Biochemist: The target is a DUF6984 domain-containing protein from Stenotrophomonas, possibly just one domain of it, and the binder is a 90-residue helical minibinder.

Target sequence: MSDESRLHDHECRRFLDPEEKGLVTVLIDKAGQLNLPTGWLDRVQVIPLDDGGMGSLRFLPLMKRERRMGRQAAEVCFVDDDGVGVIVTLNLDEDDFPFELDVWKTNFQPLVHGLKVP

Starting binder: QRARELERRLREYERYYREAQRYIKQLQSRLRSLQALIEALSGSDDAELEAAEKEYQKTVRQYREAMFEKRQLQSEIEALKKELKKAKKQ

Backbone model:
Amino acid sequence: MSDESRLHDHECRRFLDPEEKGLVTVLIDKAGQLNLPTGWLDRVQVIPLDDGGMGSLRFLPLMKRERRMGRQAAEVCFVDDDGVGVIVTLNLDEDDFPFELDVWKTNFQPLVHGLKVP
Amino acid sequence: QRARELERRLREYERYYREAQRYIKQLQSRLRSLQALIEALSGSDDAELEAAEKEYQKTVRQYREAMFEKRQLQSEIEALKKELKKAKKQ
Repeated sequence: MSDESRLHDHECRRFLDPEEKGLVTVLIDKAGQLNLPTGWLDRVQVIPLDDGGMGSLRFLPLMKRERRMGRQAAEVCFVDDDGVGVIVTLNLDEDDFPFELDVWKTNFQPLVHGLKVP
Repeated sequence: QRARELERRLREYERYYREAQRYIKQLQSRLRSLQALIEALSGSDDAELEAAEKEYQKTVRQYREAMFEKRQLQSEIEALKKELKKAKKQ
């Protein structure tokens, strides 16, 4: 498995959609101590990860820089439209900026319609 | 010297990554089996259902810890590859 196959460069990057913004807002609020620039949520771009359609995302830095994954900051759960539980985790880089949104549907199947705000 | 040390560390972390992936696959298989068991026990045996649900939650924790470790290793491997490129460029 190659990291490049999971992170597709320019073609895959996009802004968060409204449901993703809502979910990330909940996670940022639960984390409680992030020092994010004003407007970060609307400016950040993401690359979807190849996780079988569960919705995991890599957050790109606003300014290009070297990054390493750091700590898990927060998690939330919701129930997908098929009744299956989904666990969503916010992982930060070593500078405490969002690095990854890890989405795990517990039966390993794709999300029916996408992320929900719990 | 630096390039050789970076290559050694990269091989070591790549080995850890493969081991983590193997463990994760084992945990996925266990989670699927436990989910099926819980579904089969639904509405019938409180004690056996409770035990299966407890084991399921333990396995969920193990899976999440293993996935987090795998992603950390992946991040470290990416960083080492970039450092190796810089060391060879000199």

Where is the site?

Structural biologist: It spans several target strands and adjoining loops, including Trp104, Phe108, the acidic Glu100 and Asp102, and the stretch around Arg68 and Met69. Both binder helices face it. Every structure and outcome here is computed from models of the interface, not measured.

Biochemist: What happens with Q35F and Q74F?

Structural biologist: In the binder, Gln35 hydrogen-bonds to the backbone of target Thr106, and Gln74 grazes target Met1. Predicted affinity decreases, and the complex cannot be modelled reliably. Phenylalanine's side chain cannot make that hydrogen bond, but either substitution could be responsible.

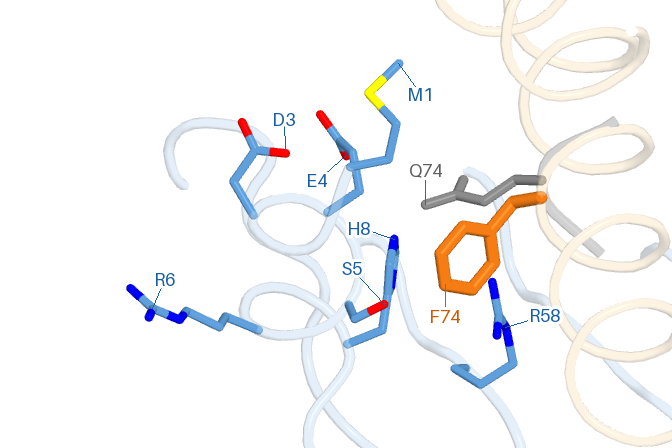
Q74F near target Met1, Glu4 and Arg58, with the old side chain gray, the new one orange and target residues blue. Each close-up shows one of several predicted models, with close polar atoms joined by dashes; some don't hold up in repeat predictions, and the text doesn't count them.

Biochemist: And Q28I, Q35R and Q72L, from the same start?

Structural biologist: Besides Gln35, this replaces Gln28, which rests against target Phe108, and binder Gln72, against target Met69. The design is predicted to bind more weakly. Its placement is uncertain, so the new contacts are unknown.

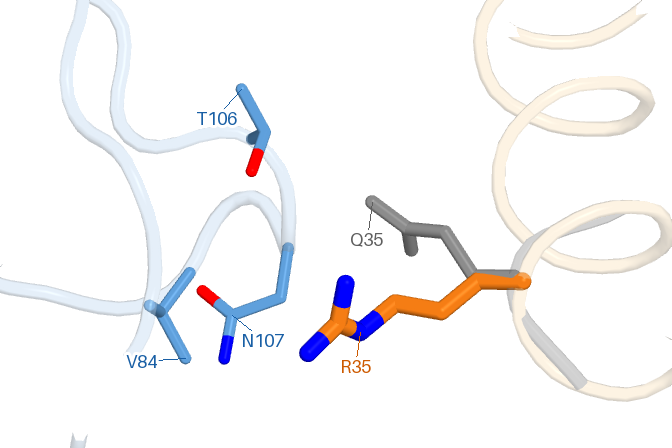
Q35R overlaid on the earlier pose, near target Val84, Thr106 and Asn107.

Biochemist: What about V60T with R71I?

Structural biologist: Val60 contacts target Trp104. Binder Arg71 lies along target Met69 and forms salt bridges with target Glu100 and Asp102. The pair underperforms in silico, with no dependable binding mode. Leaving those acids without their positive partner is a plausible cause.

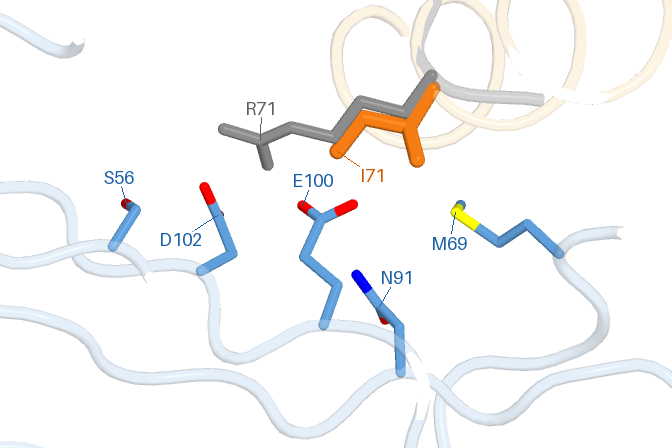
R71I overlaid on the earlier pose, near target Met69, Glu100 and Asp102.

Biochemist: How do F68Y and E78N fare?

Structural biologist: Binder Phe68 nestles among target Met69, Arg71, Gln72 and Asn91, while Glu78 only brushes target Arg58. Predicted binding is reduced, and the arrangement is unresolved. The added hydroxyl may not fit there, though it is not tested alone.

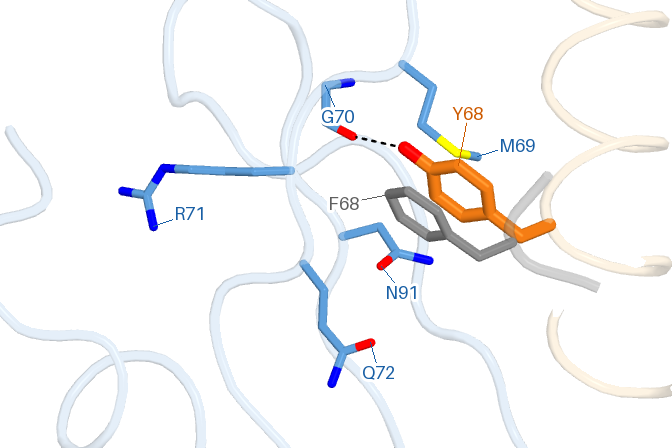
F68Y among target Met69, Arg71, Gln72 and Asn91.

Biochemist: What do V60G and A79V do?

Structural biologist: Val60 still sits against target Trp104, and Ala79 scarcely reaches target Arg68. Predicted affinity increases greatly, making this the parent sequence, the best so far and the base for further substitutions. Val79 now leans on Arg68, while Gly60 hardly meets Trp104. Valine may fill a gap beside the arginine, and glycine may give the tryptophan room, but their contributions cannot be separated.

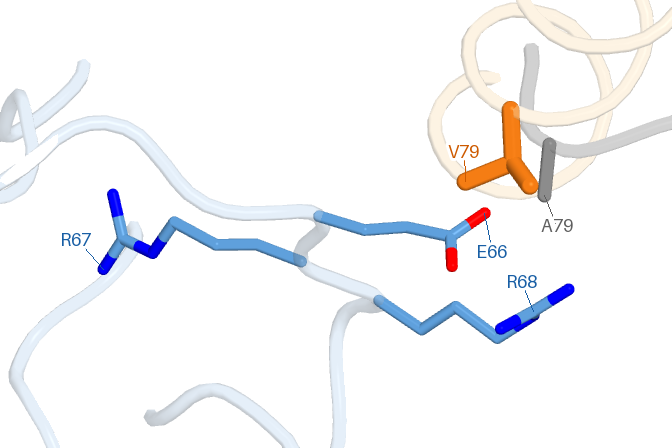
A79V beside target Glu66, Arg67 and Arg68.

Biochemist: On that parent, what about V79I and E83A?

Structural biologist: Val79 contacts target Arg68, and Glu83 now lies near the like-charged target Glu66. Predicted binding is essentially unchanged, so the parent stays. Ile79 keeps the contact, Ala83 makes no lasting one, and binder Glu76 no longer sits close to target Glu94. Easing those repulsions brings no evident net gain.

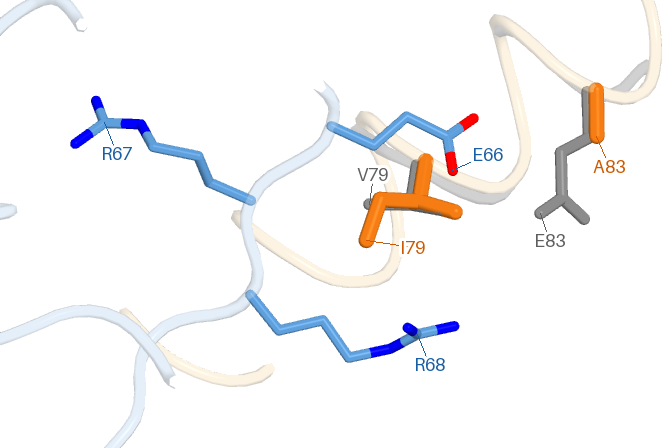
V79I and E83A near target Glu66, Arg67 and Arg68.

Biochemist: And Y63I with E78M?

Structural biologist: Tyr63 lies against target Trp104 and Phe108, and in this parent Glu78 forms a salt bridge with target Arg58. The design is predicted to bind far more weakly, and no trustworthy complex emerges. Isoleucine probably cannot replace a broad ring between those aromatics, although the salt bridge goes too.

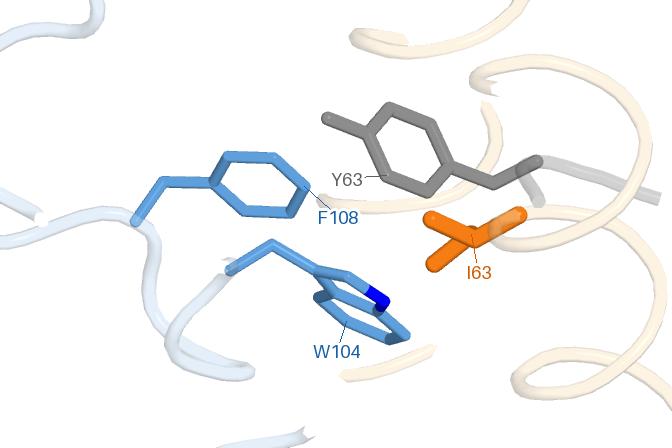
Y63I beside target Trp104 and Phe108.

Biochemist: What comes of G60R, R64M and F68I?

Structural biologist: Gly60 skims target Trp104. Arg64 pairs with target Glu75 and lies over target Ile87 and Trp104, and binder Phe68 occupies its niche by target Met69. Predicted affinity decreases sharply, leaving the binder's position uncertain. Crowding at 60, the lost charge at 64 and the lost ring at 68 could each contribute.

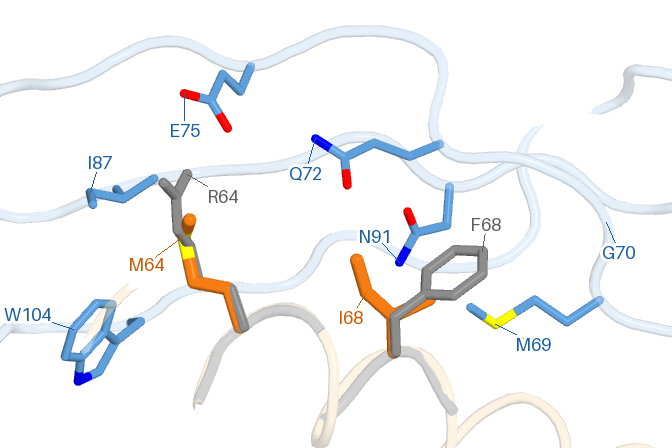
R64M and F68I overlaid on the earlier pose, near target Met69, Glu75, Ile87 and Trp104.

Biochemist: How about M67K and E83Q?

Structural biologist: Met67 makes only glancing contact with target Asp102, and Glu83 is near target Glu66. The pair is predicted to strengthen binding and becomes the parent sequence. Lys67 forms a salt bridge with Asp102, while neutral Gln83 brushes target Glu66 and Arg68. Better charge matching is the likely reason, with neither substitution isolated.

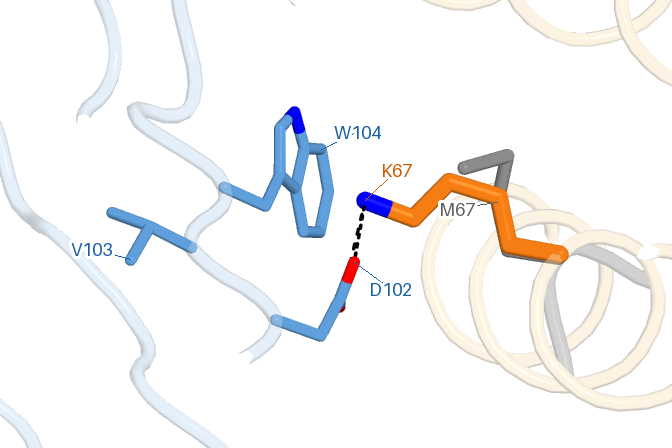
M67K beside target Asp102, Val103 and Trp104.

Biochemist: What follows from Y17F and V79T?

Structural biologist: Here Tyr17 hydrogen-bonds to target Glu4, and Val79 contacts target Glu66 and Arg68. Predicted binding is greatly reduced. Phe17 has no steady partner, and Thr79 scarcely meets Arg68. Binder Ser75 and Glu76 also lose their packing with Arg68, and Ser75 with target Phe99. The missing hydroxyl at 17 or the added polarity at 79 may loosen this end of the interface.

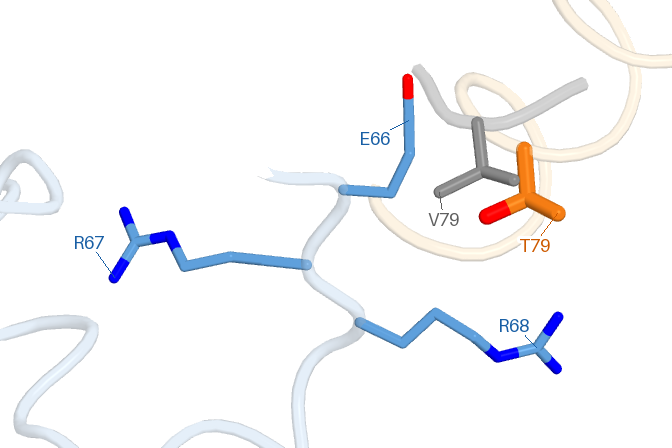
V79T near target Glu66, Arg67 and Arg68.

Biochemist: And D46P with E76Y?

Structural biologist: Asp46, in the binder's loop, has no stable target contact. Glu76 forms a salt bridge with target Arg68 but lies near the acidic target Glu94. This design underperforms in silico. Tyr76 rests on Arg68 without the charge pairing, and Pro46 stays off the target. The cost could be the lost salt bridge or proline's constraint on the loop.

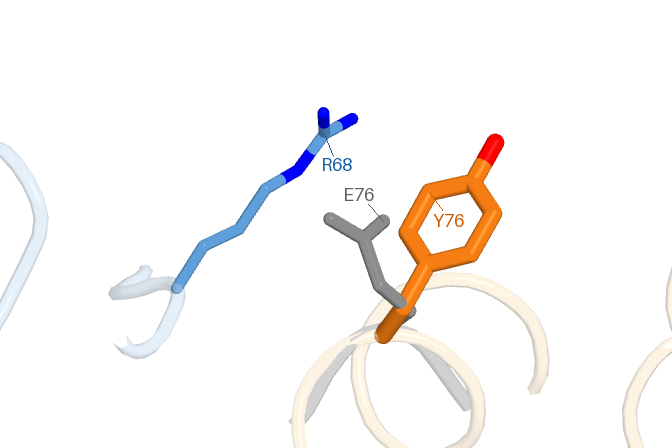
E76Y beside target Arg68.

Biochemist: What if E76Y comes with Q28K and K82E?

Structural biologist: Glu76 is paired with target Arg68 as before, Gln28 contacts target Phe108, and Lys82 has no regular partner. Together they are predicted to weaken binding severely. The modelled complex is too uncertain to show why.

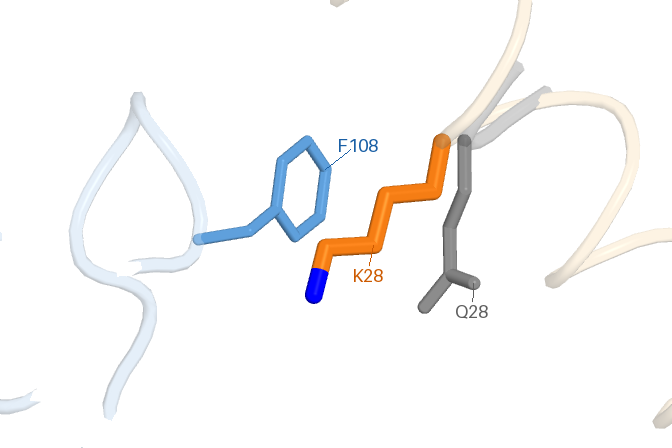
Q28K overlaid on the earlier pose, beside target Phe108.

Biochemist: What do Y56F and E78D give?

Structural biologist: Tyr56 hydrogen-bonds to the backbone of target Thr106, and Glu78 pairs with target Arg58. Predicted affinity is about the same, and the parent is kept. Phe56 settles against target Trp104 and Thr106, while the shorter Asp78 makes no sustained contact. New packing may offset the lost polar interactions.

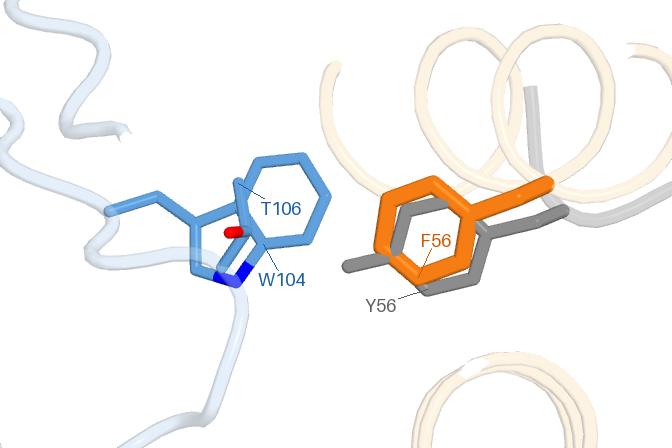
Y56F beside target Trp104 and Thr106.

Biochemist: And K25S, Q28K and S44R?

Structural biologist: Of the original residues, only Gln28 consistently touches the target, at Phe108. Predicted binding is effectively unchanged, so these are not carried forward. Lys28 maintains that contact, probably through its hydrocarbon stem, and Ser25 and Arg44 remain unengaged. Q28K alone therefore seems unlikely to explain the earlier drop.

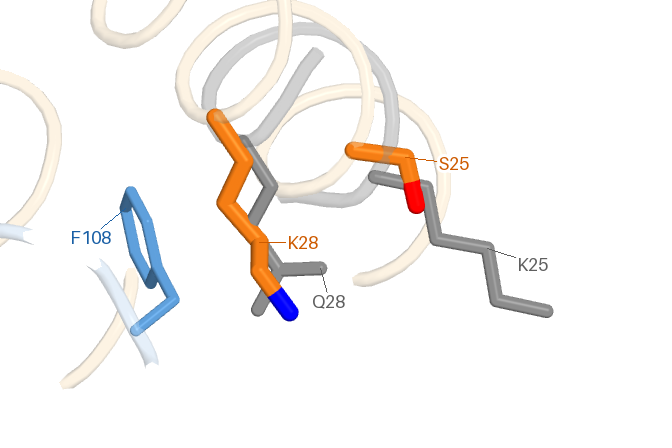
Q28K and K25S, with target Phe108.

Biochemist: What about combining Y56F, E76Y and E78D?

Structural biologist: The parent's Tyr56 bonds to target Thr106, Glu76 pairs with target Arg68 near Glu94, and Glu78 pairs with target Arg58. The combination outperforms it in silico and becomes the parent sequence. Phe56 and Asp78 behave as before. Tyr76 rests on Arg68 and now hydrogen-bonds to Glu94, and binder Gln72 gains a hydrogen bond to the target Met69 backbone.

Since the other two substitutions were neutral together, E76Y appears to help here, perhaps by replacing repulsion with a hydrogen bond. That bond was absent alongside D46P, so the benefit seems to depend on context.

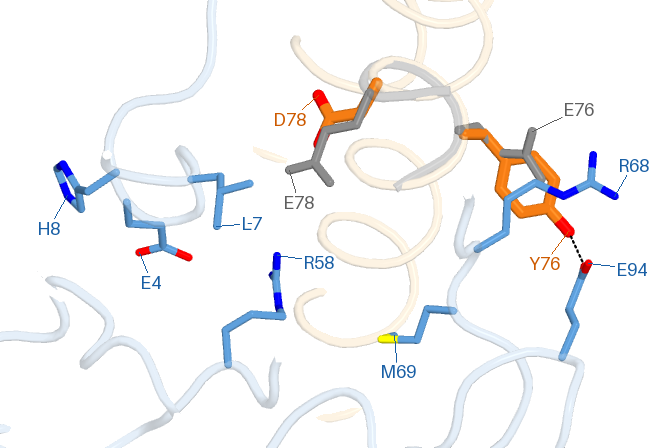
E76Y and E78D near target Arg58, Arg68, Met69 and Glu94.

Biochemist: How do L31S, R71S and S75G fare on that parent?

Structural biologist: Leu31 contacts target Trp104 and Phe108, and binder Arg71 bridges target Glu100 and Asp102. Ser75 touches target Arg68 and Phe99 and hydrogen-bonds to the target Met69 backbone. Predicted affinity decreases steeply, with no well-defined complex. Stripping packing, charge and a hydrogen bond at once probably removes too much support.

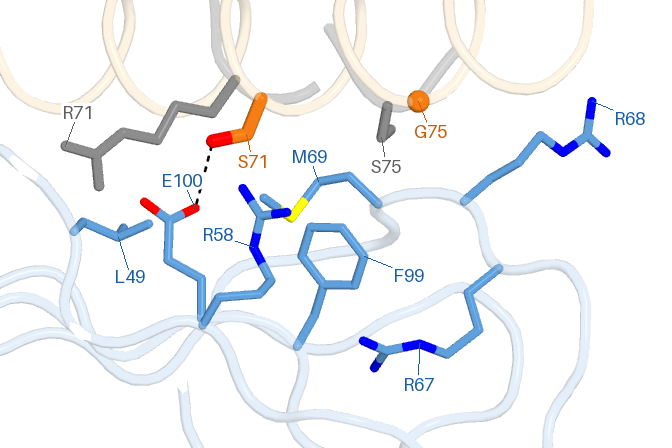
R71S and S75G near target Arg68, Met69, Phe99 and Glu100.

Biochemist: And R32A with Y63H?

Structural biologist: Arg32 lies against target Phe108, and Tyr63 against both it and target Trp104. The design is predicted to bind much more weakly and cannot be placed with confidence. Smaller side chains may cover this aromatic patch poorly, as suspected with Y63I.

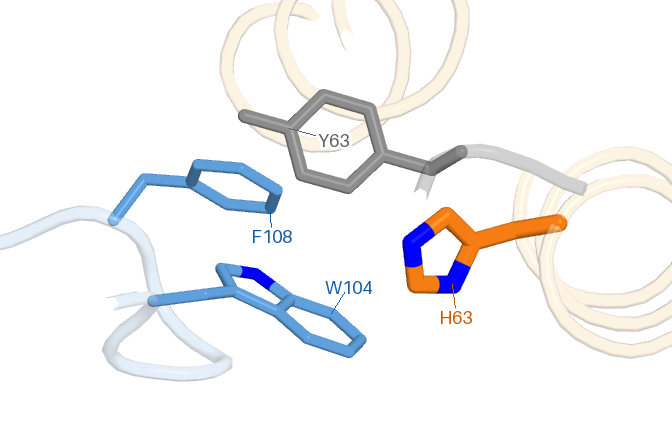
Y63H beside target Trp104 and Phe108.

Biochemist: What happens with Y17L, Y63F and S75G?

Structural biologist: Tyr17 now rests on target Met1, Tyr63 on the aromatic pair, and Ser75 on the target's Met69 loop. Predicted binding is strongly reduced. Phe63 keeps both aromatic contacts, but Leu17 disengages and Gly75 only grazes target Arg68. Binder Gln72 loses its bond to Met69, and Tyr76 loses target Arg68 and Glu94, although Lys82 gains a salt bridge with target Glu66. This points toward 17 or 75, without clearing 63.

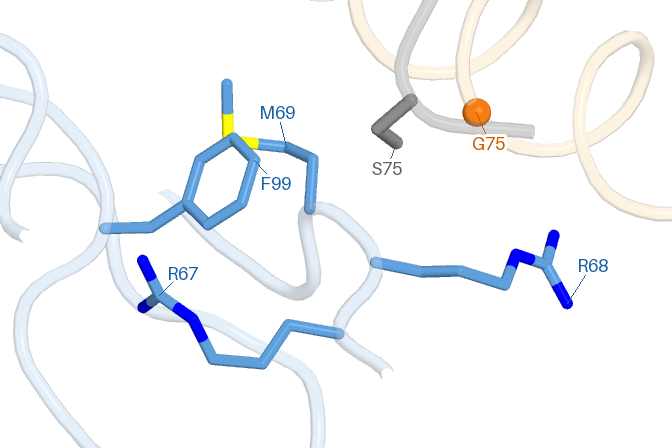
S75G near target Arg68, Met69 and Phe99.

Biochemist: What about E14F and F56L?

Structural biologist: Glu14 has no persistent target contact, while Phe56 lies against target Trp104 and Thr106. The pair is predicted to weaken binding. Neither new residue engages the target steadily, though binder Gln35 regains its bond to the Thr106 backbone. Leucine may lack the ring's reach, but E14F could also matter.

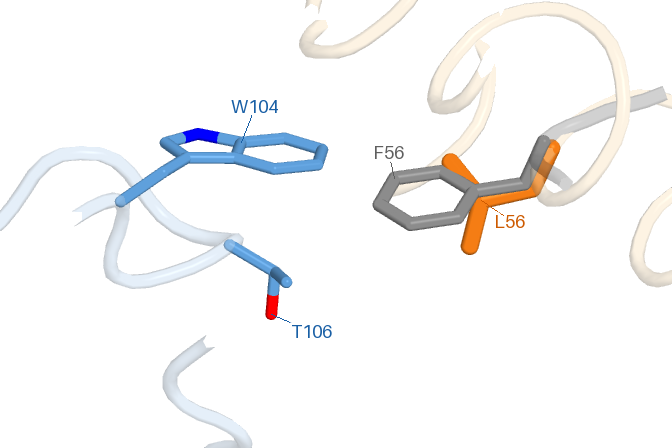
F56L near target Trp104 and Thr106.

Biochemist: Which design comes out best overall?

Structural biologist: The one carrying Y56F, V60G, M67K, E76Y, E78D, A79V and E83Q. It is predicted to bind far more tightly than the start, with a confidently modelled interface.

Final binder: QRARELERRLREYERYYREAQRYIKQLQSRLRSLQALIEALSGSDDAELEAAEKEFQKTGRQYREAKFEKRQLQSYIDVLKKQLKKAKKQ

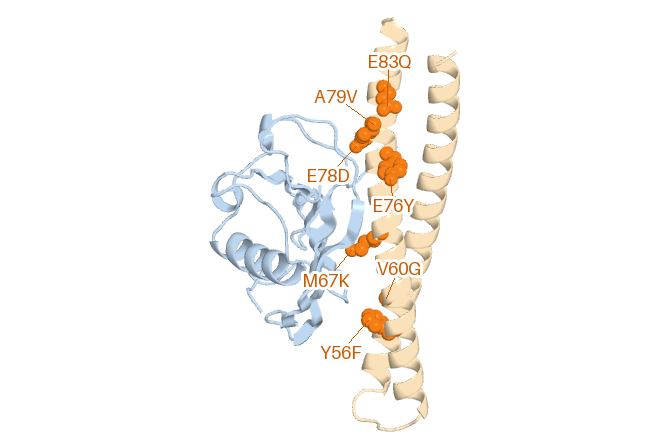
The final complex, with the target pale blue, the binder pale orange and side chains that differ from the start as orange spheres.

Biochemist: So what does this target want from a binder?

Structural biologist: The predictions favor broad coverage of target Trp104 and Phe108 by binder Leu31, Arg32, Phe56 and Tyr63, with glutamine or lysine at 28 and glycine at 60. They favor positive side chains at 64, facing target Glu75, and at 67 and 71, facing the target's Glu100 and Asp102 patch.

Along the target's Arg68 and Met69 loop, they favor binder Phe68 for packing, Gln72 and Ser75 for backbone hydrogen bonds, and valine or isoleucine at 79. Tyr76 suits when it also reaches target Glu94, and neutral Gln83 avoids repelling target Glu66. Tyr17 supplies contact with the target's N-terminus.

They argue against shrinking the aromatic contacts, removing the interface arginines, losing tyrosine at 17, or placing glycine at 75 or threonine at 79. Because the substitutions come in groups, these preferences for individual positions remain inferences.